The target was acyl carrier protein from Cyanophyceae.

Target sequence: MPIIDSVSNTSVSSTDNGHIAPPQEPITAATIQAWLVSYLAEMLEIEPDEVDITLDFNDYGLDSSAAVGITGDLEEWLKQELAPTLLYDYPSVESLAQHLANELKGEA

Starting minibinder sequence: SPGSFRYYKKLAQLAEMGKKLYKEKPKEFEEFFAKNPKYKKIFDAGKYDVAFALMYFDILDFLKAKQ

Structure prediction before any mutation:
């Protein structure tokens, strides 16, 4: 039985995708949504599944000061300058993530 | 904390946009301040940039409601 110790040069890792380098997740609407959900959950001290992606940011009690804080951290992550009114113009996780994904596609 | 310069920069941008609206719609701001004493207090203390930046989204909603 050709087995186990043949060792065909496998650079075995303990990850599930040891055949290729671990994928770098591309920045998409889903990735941006996940980032925003995690950010809001931490900031509001709630569980991520309590974040309603369709709820307006103002309905979480976020004022424009908090909104520009999120925008600044988004700029850091996305490496892109963003308008200070971003969260007013796209006032939910869902709408903001879709908008940003569209903007990044246009710049790729 | 990461992004504190970016945070300050964004606040300054909002403050400048708010000052422009204030020059354009001074009566509407006086009505807004009457309904929002927390912002009026900051404004009367001479902290104009802070006041405009904090209230910017609320003043936009107020102006839309007056249409």

All structures and binding outcomes here came from computed models of the complex, not from measurements.

## Mutant 1: Y56N

Binder Tyr56, on helix 4, packed against target Thr85. For Y56N, the prediction was a large regression from the reference, which was the starting design. No reliable pose emerged. Asparagine probably lacked the broad packing surface of the ring.

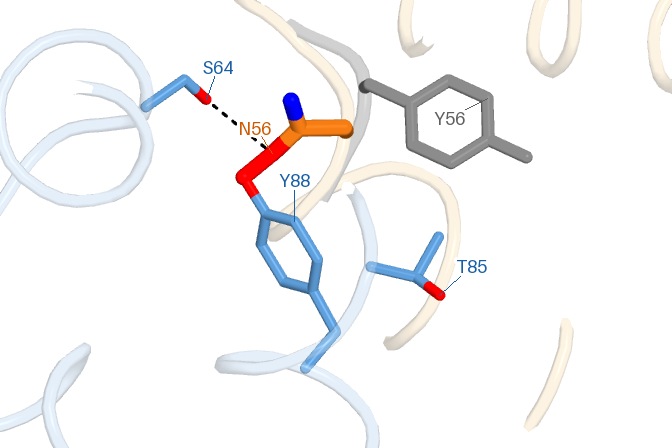
Y56N, with the old side chain in gray, the new one in orange, and target Ser64, Thr85 and Tyr88 in blue. In every panel, a dashed line is a polar contact in that particular model; only those that persist from model to model count as bonds in the text.

## Mutant 2: M17W and L60F

Binder Met17, on helix 1, grazed target Pro84 and Thr85, while binder Leu60, on helix 4, rested against target Tyr88. The M17W and L60F changes hurt predicted binding. The pose was uncertain. The larger aromatic side chains may have crowded the interface, but neither was tested alone.

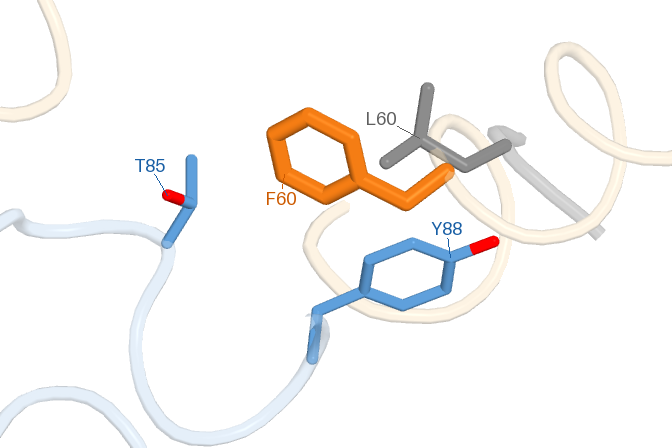
L60F beside target Thr85 and Tyr88.

## Mutant 3: L11N

On helix 1, binder Leu11 contacted target Ser65 and Val68. In the model, L11N left the binder holding the target far less tightly. The new contacts could not be established, but a polar amide plausibly suited the nonpolar surroundings of target Val68 poorly, or unsettled the binder's own packing.

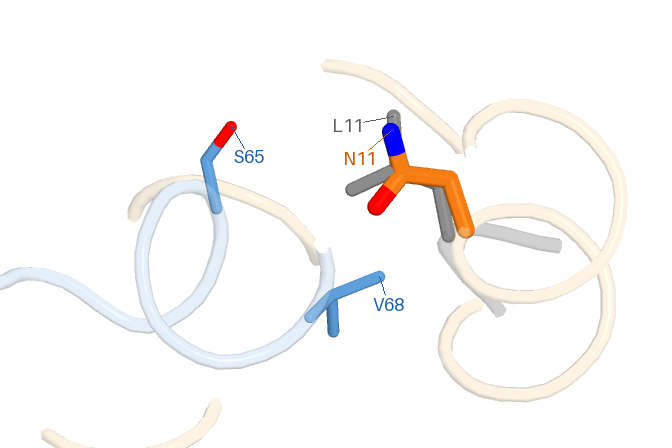
L11N near target Ser65 and Val68.

## Mutant 4: L60G

This change removed the side chain of binder Leu60, which packed against target Tyr88. The short version for L60G: much worse predicted binding. The binder could not be placed with confidence. Glycine offers almost nothing to pack against a ring and tends to loosen helices, so either effect may have contributed.

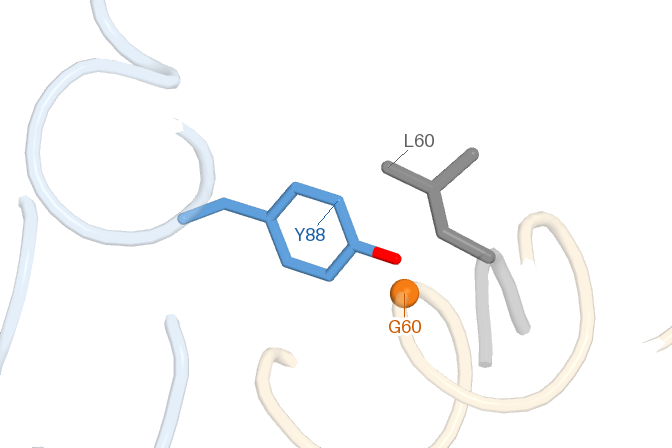
L60G overlaid on the reference pose, with target Tyr88.

## Mutant 5: F57N

Binder Phe57, on helix 4, lay against target Ser64, Ala67, Thr85 and Tyr88. F57N was computed to be a large regression from the reference. It gave no dependable pose. A small polar side chain probably could not cover the patch that the aromatic ring had spanned.

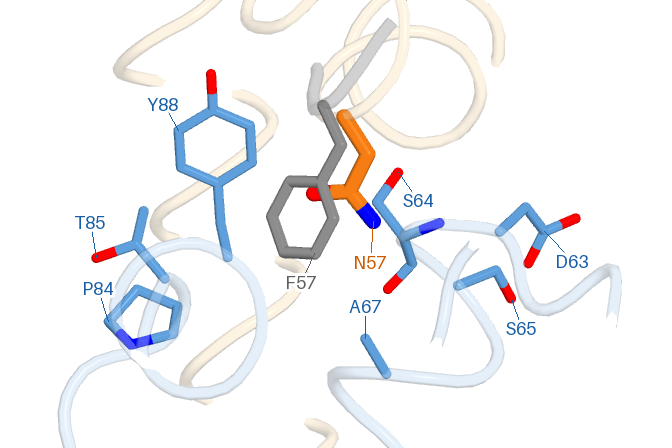
F57N overlaid on the reference pose, among target Ser64, Ala67, Thr85 and Tyr88.

## Mutant 6: R6I and F57Q

Binder Arg6, on helix 1, touched target Gly72 and formed a salt bridge with target Glu75; binder Phe57 covered target Ser64, Ala67, Thr85 and Tyr88. The R6I and F57Q changes hurt predicted binding severely. The pose was again unresolved. Replacing the ring with an amide echoed F57N, although a contribution from R6I could not be excluded.

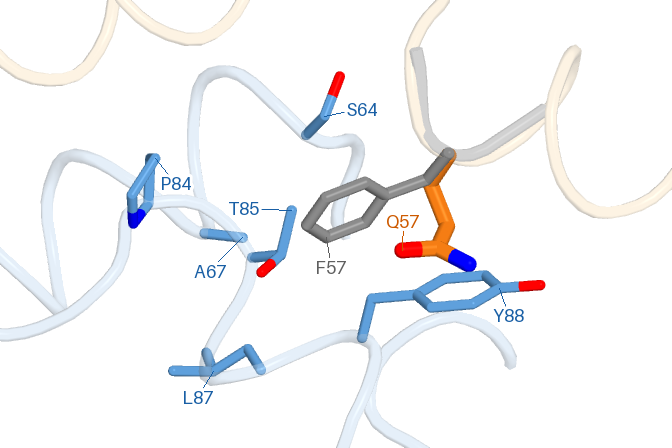
F57Q overlaid on the reference pose, near target Ser64, Ala67, Thr85 and Tyr88.

## Mutant 7: K10F and A53S

Binder Lys10, on helix 1, packed against the target's Val68, Glu75 and Pro84, formed a salt bridge with that glutamate and hydrogen-bonded to the backbone of target Leu82. The backbone of binder Ala53, on helix 4, hydrogen-bonded to target Ser64. Together, K10F and A53S were predicted to leave the binder less tightly bound. No trustworthy contacts were obtained. Phenylalanine cannot make lysine's polar bonds, which may explain the loss, but the two changes were not separated.

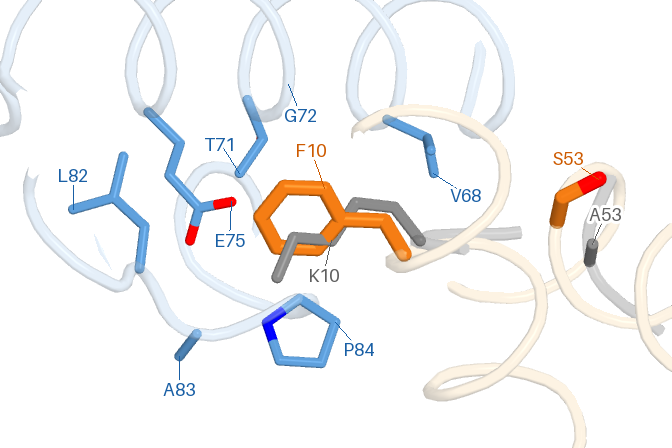
K10F and A53S, with target Val68, Glu75, Leu82 and Pro84.

## Mutant 8: L14D

Binder Leu14, on helix 1, touched target Ser64, Val68 and Pro84. The short version for L14D: far weaker expected binding. The model found no convincing pose. Burying a carboxylate beside valine and proline would probably cost it its hydration without supplying a countercharge.

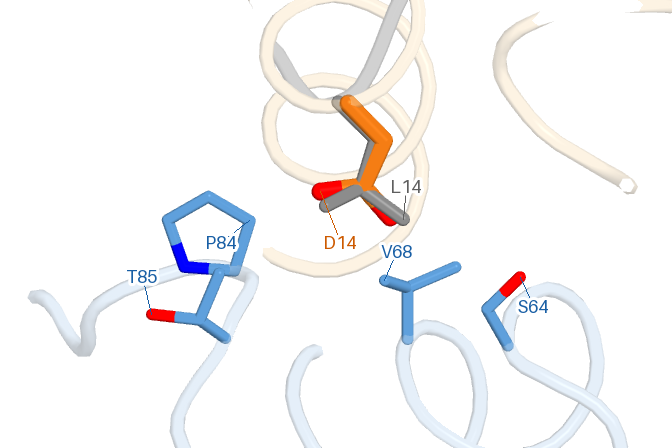
L14D overlaid on the reference pose, with target Ser64, Val68, Pro84 and Thr85.

## Mutant 9: F5P

Binder Phe5, near the start of helix 1, had no consistent contact with the target. F5P was a predicted improvement and became the reference. Pro5 made no lasting contact either. Elsewhere, binder Asp61 gained packing against target Tyr88, and binder Leu11 lost its contact with target Ser65. These shifts did not clearly explain the gain. Proline is often accommodated in a helix's first turn and may have steadied this one.

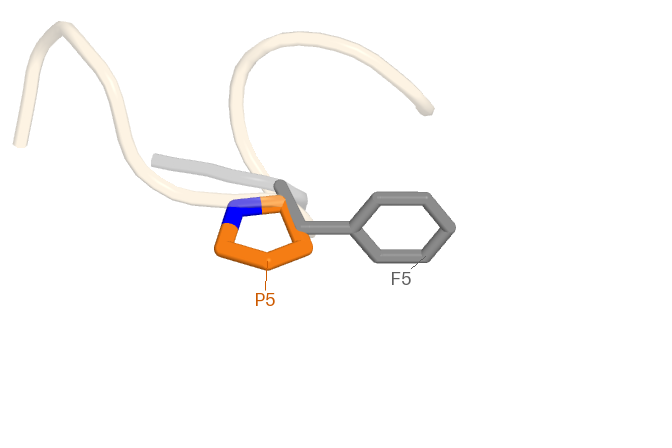
F5P, with no target residue close enough to be drawn.

## Mutant 10: R6A and L60D

In the new reference, binder Arg6 touched target Gly72, Glu75 and Glu76 and kept its salt bridge, while binder Leu60 still met target Tyr88. The R6A and L60D changes greatly hurt modelled binding. The pose was too uncertain to interpret. Losing nonpolar packing at binder position 60 would fit the L60G result, though the shortened side chain at position 6 may also have mattered.

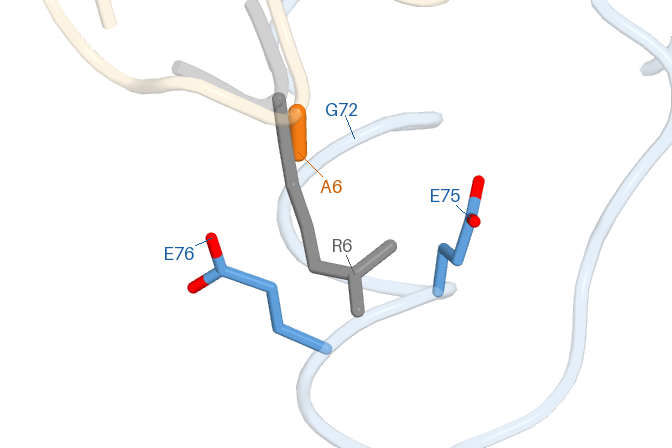
R6A beside target Gly72, Glu75 and Glu76.

## Mutant 11: L14P and D61F

Binder Leu14 now packed against target Pro84, and binder Asp61, on helix 4, both touched and hydrogen-bonded to target Tyr88. By prediction, L14P with D61F left the binder far less tightly bound. No reliable arrangement was found. A mid-helix proline probably distorted helix 1, and phenylalanine could not replace aspartate's hydrogen bond; their shares of the loss were unknown.

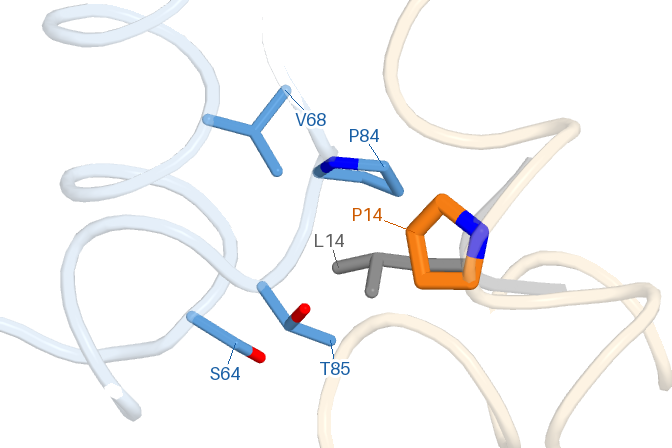
L14P overlaid on the reference pose, near target Ser64, Val68, Pro84 and Thr85.

## Mutant 12: Q13Y

Binder Gln13, on helix 1, rested against target Pro84. The short version for Q13Y: worse predicted binding. Tyr13 kept that contact, but binder Lys10 lost its packing against target Glu75 and a salt bridge with target Glu81. The bulky ring may have disturbed the lysine one helical turn away.

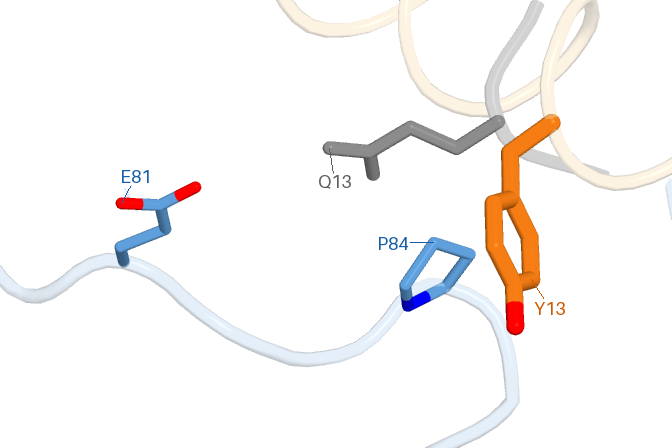
Q13Y next to target Glu81 and Pro84.

## Mutant 13: Q13A and Y56H

Binder Gln13 and Tyr56 contacted target Pro84 and Thr85, respectively. Q13A with Y56H was a large computed regression from the reference. Its contacts could not be assigned with confidence. As with Y56N, a smaller, more polar residue may have been a poor substitute for tyrosine, but Q13A could have shared the blame.

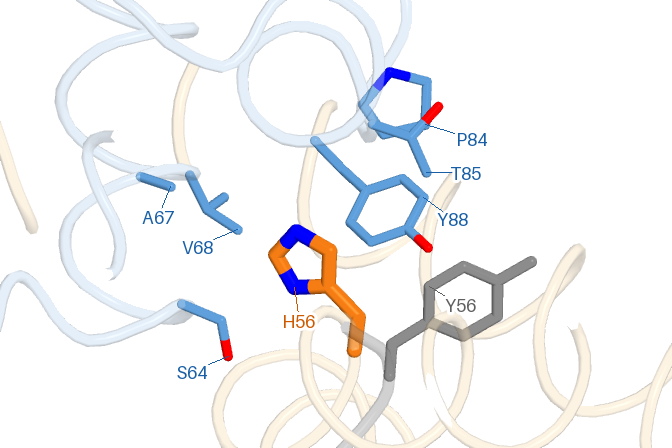
Y56H with target Ser64, Pro84, Thr85 and Tyr88.

## Mutant 14: F57Y

This change added a hydroxyl to binder Phe57, which lay against target Ser64, Ala67, Thr85 and Tyr88. The F57Y change was about neutral for predicted binding and was not kept. Tyr57 retained those contacts, reached target Leu87 and hydrogen-bonded to the backbones of target Pro84 and Tyr88. The ring seemed to be what mattered; the new bonds perhaps only repaid the cost of taking the hydroxyl out of water.

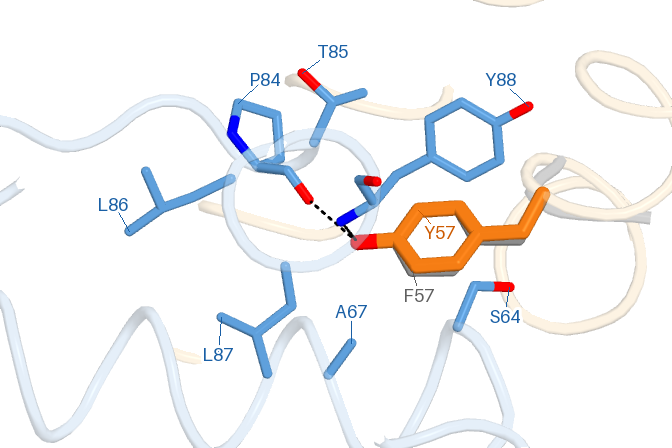
F57Y among target Ser64, Ala67, Pro84, Thr85, Leu87 and Tyr88.

## Mutant 15: R6Y and L11V

Binder Arg6 lay across target Gly72, Glu75 and Glu76, with a salt bridge to Glu75, while binder Leu11 only brushed target Val68. R6Y with L11V was predicted to leave the binder more tightly bound, and this mutant became the reference.

Tyr6 covered the same residues without the salt bridge, and Val11 still only grazed target Val68. Binder Lys9 gained a salt bridge with target Glu75, binder Lys10 traded packing against target Val68 and Glu75 for Thr71, and binder Leu54 gained packing against target Ser64. Binder Ala53 lost its backbone hydrogen bond to that serine. Tyrosine plausibly supplied a flat packing surface while Lys9 took over the charge pairing, and valine, unlike asparagine, kept position 11 nonpolar. Neither change could be credited alone.

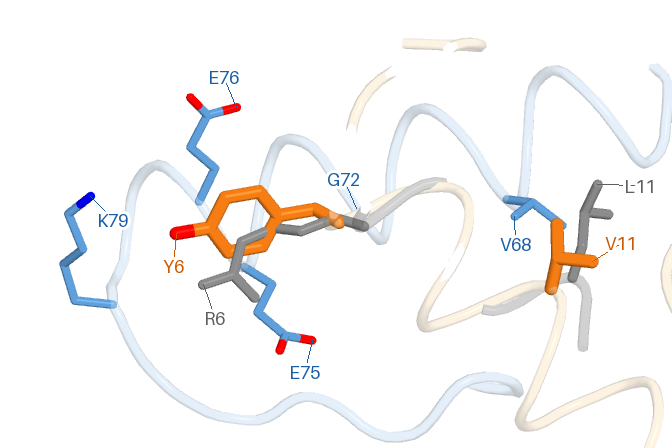
R6Y and L11V, with target Val68, Gly72, Glu75 and Glu76.

## Mutant 16: V50K and M55S

Binder Val50 and Met55, both on helix 4, made no persistent contact with the target. V50K with M55S was a modelled improvement on the reference, and both changes were kept. Neither new residue engaged the target consistently, so the contacts did not explain the gain. An indirect effect on the binder's fold or surface was possible.

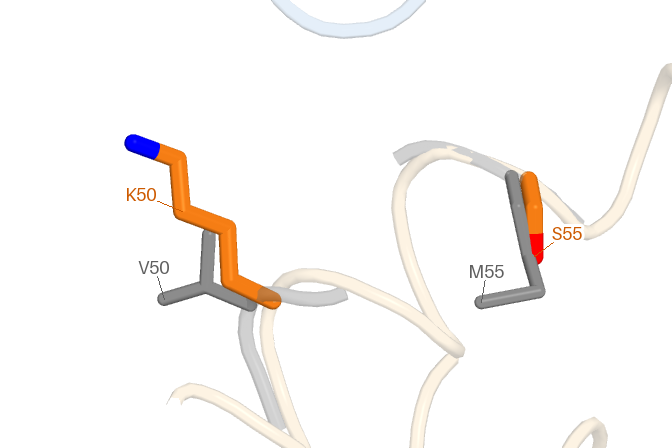
V50K and M55S, with no target residue near enough to be shown.

## What the predictions favored

The best design was mutant 16, carrying F5P, R6Y, L11V, V50K and M55S. Its predicted binding was far better than that of the starting design, and its interface was modelled with confidence.

Final sequence: SPGSPYYYKKVAQLAEMGKKLYKEKPKEFEEFFAKNPKYKKIFDAGKYDKAFALSYFDILDFLKAKQ

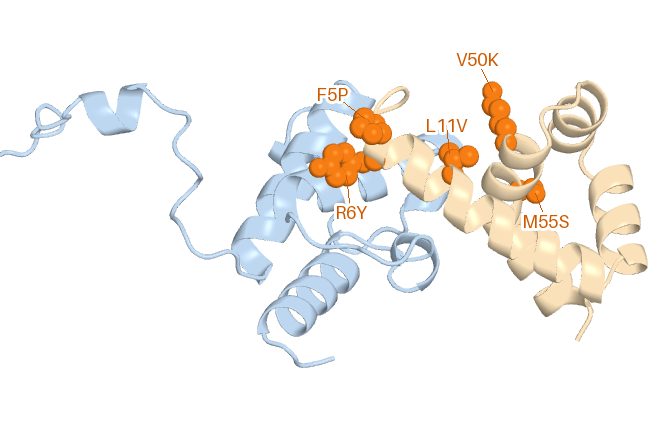
The whole final complex, with the target in pale blue, the binder in pale orange and the side chains that differ from the start as orange spheres.

On binder helix 1, the predictions favored aromatic packing alongside positive charge. Tyr6 covered target Gly72, Glu75 and Glu76, while binder Tyr7 met target Val68 and Gly69 and hydrogen-bonded to target Ser65. Binder Lys9 paired with target Glu75 and Glu81, and binder Lys10 bonded to target Glu75 and the Leu82 backbone. Binder Gln13 and Leu14 both rested against target Pro84, with the glutamine also hydrogen-bonding to target Glu81. Binder Tyr7 and Lys9 were never varied, so their value was inferred from contacts alone.

On binder helix 4, the models favored tyrosine at position 56 against target Thr85, phenylalanine or tyrosine at 57 against target Thr85, Leu87 and Tyr88, and leucine at 60 against Tyr88. Binder Asp61 hydrogen-bonded to that same target tyrosine, and the backbone of binder Leu54 to target Ser64.

The predictions argued most clearly against asparagine at binder positions 11, 56 and 57, aspartate at 14 and glycine at 60, and less strongly against tyrosine at 13. Paired changes also cast doubt on proline at 14 and on added aromatic bulk at 10, 17, 60 and 61. Overall, they favored preserving the nonpolar center and the lysines facing the target's glutamates, while exploring the start of helix 1 and positions with little direct target contact.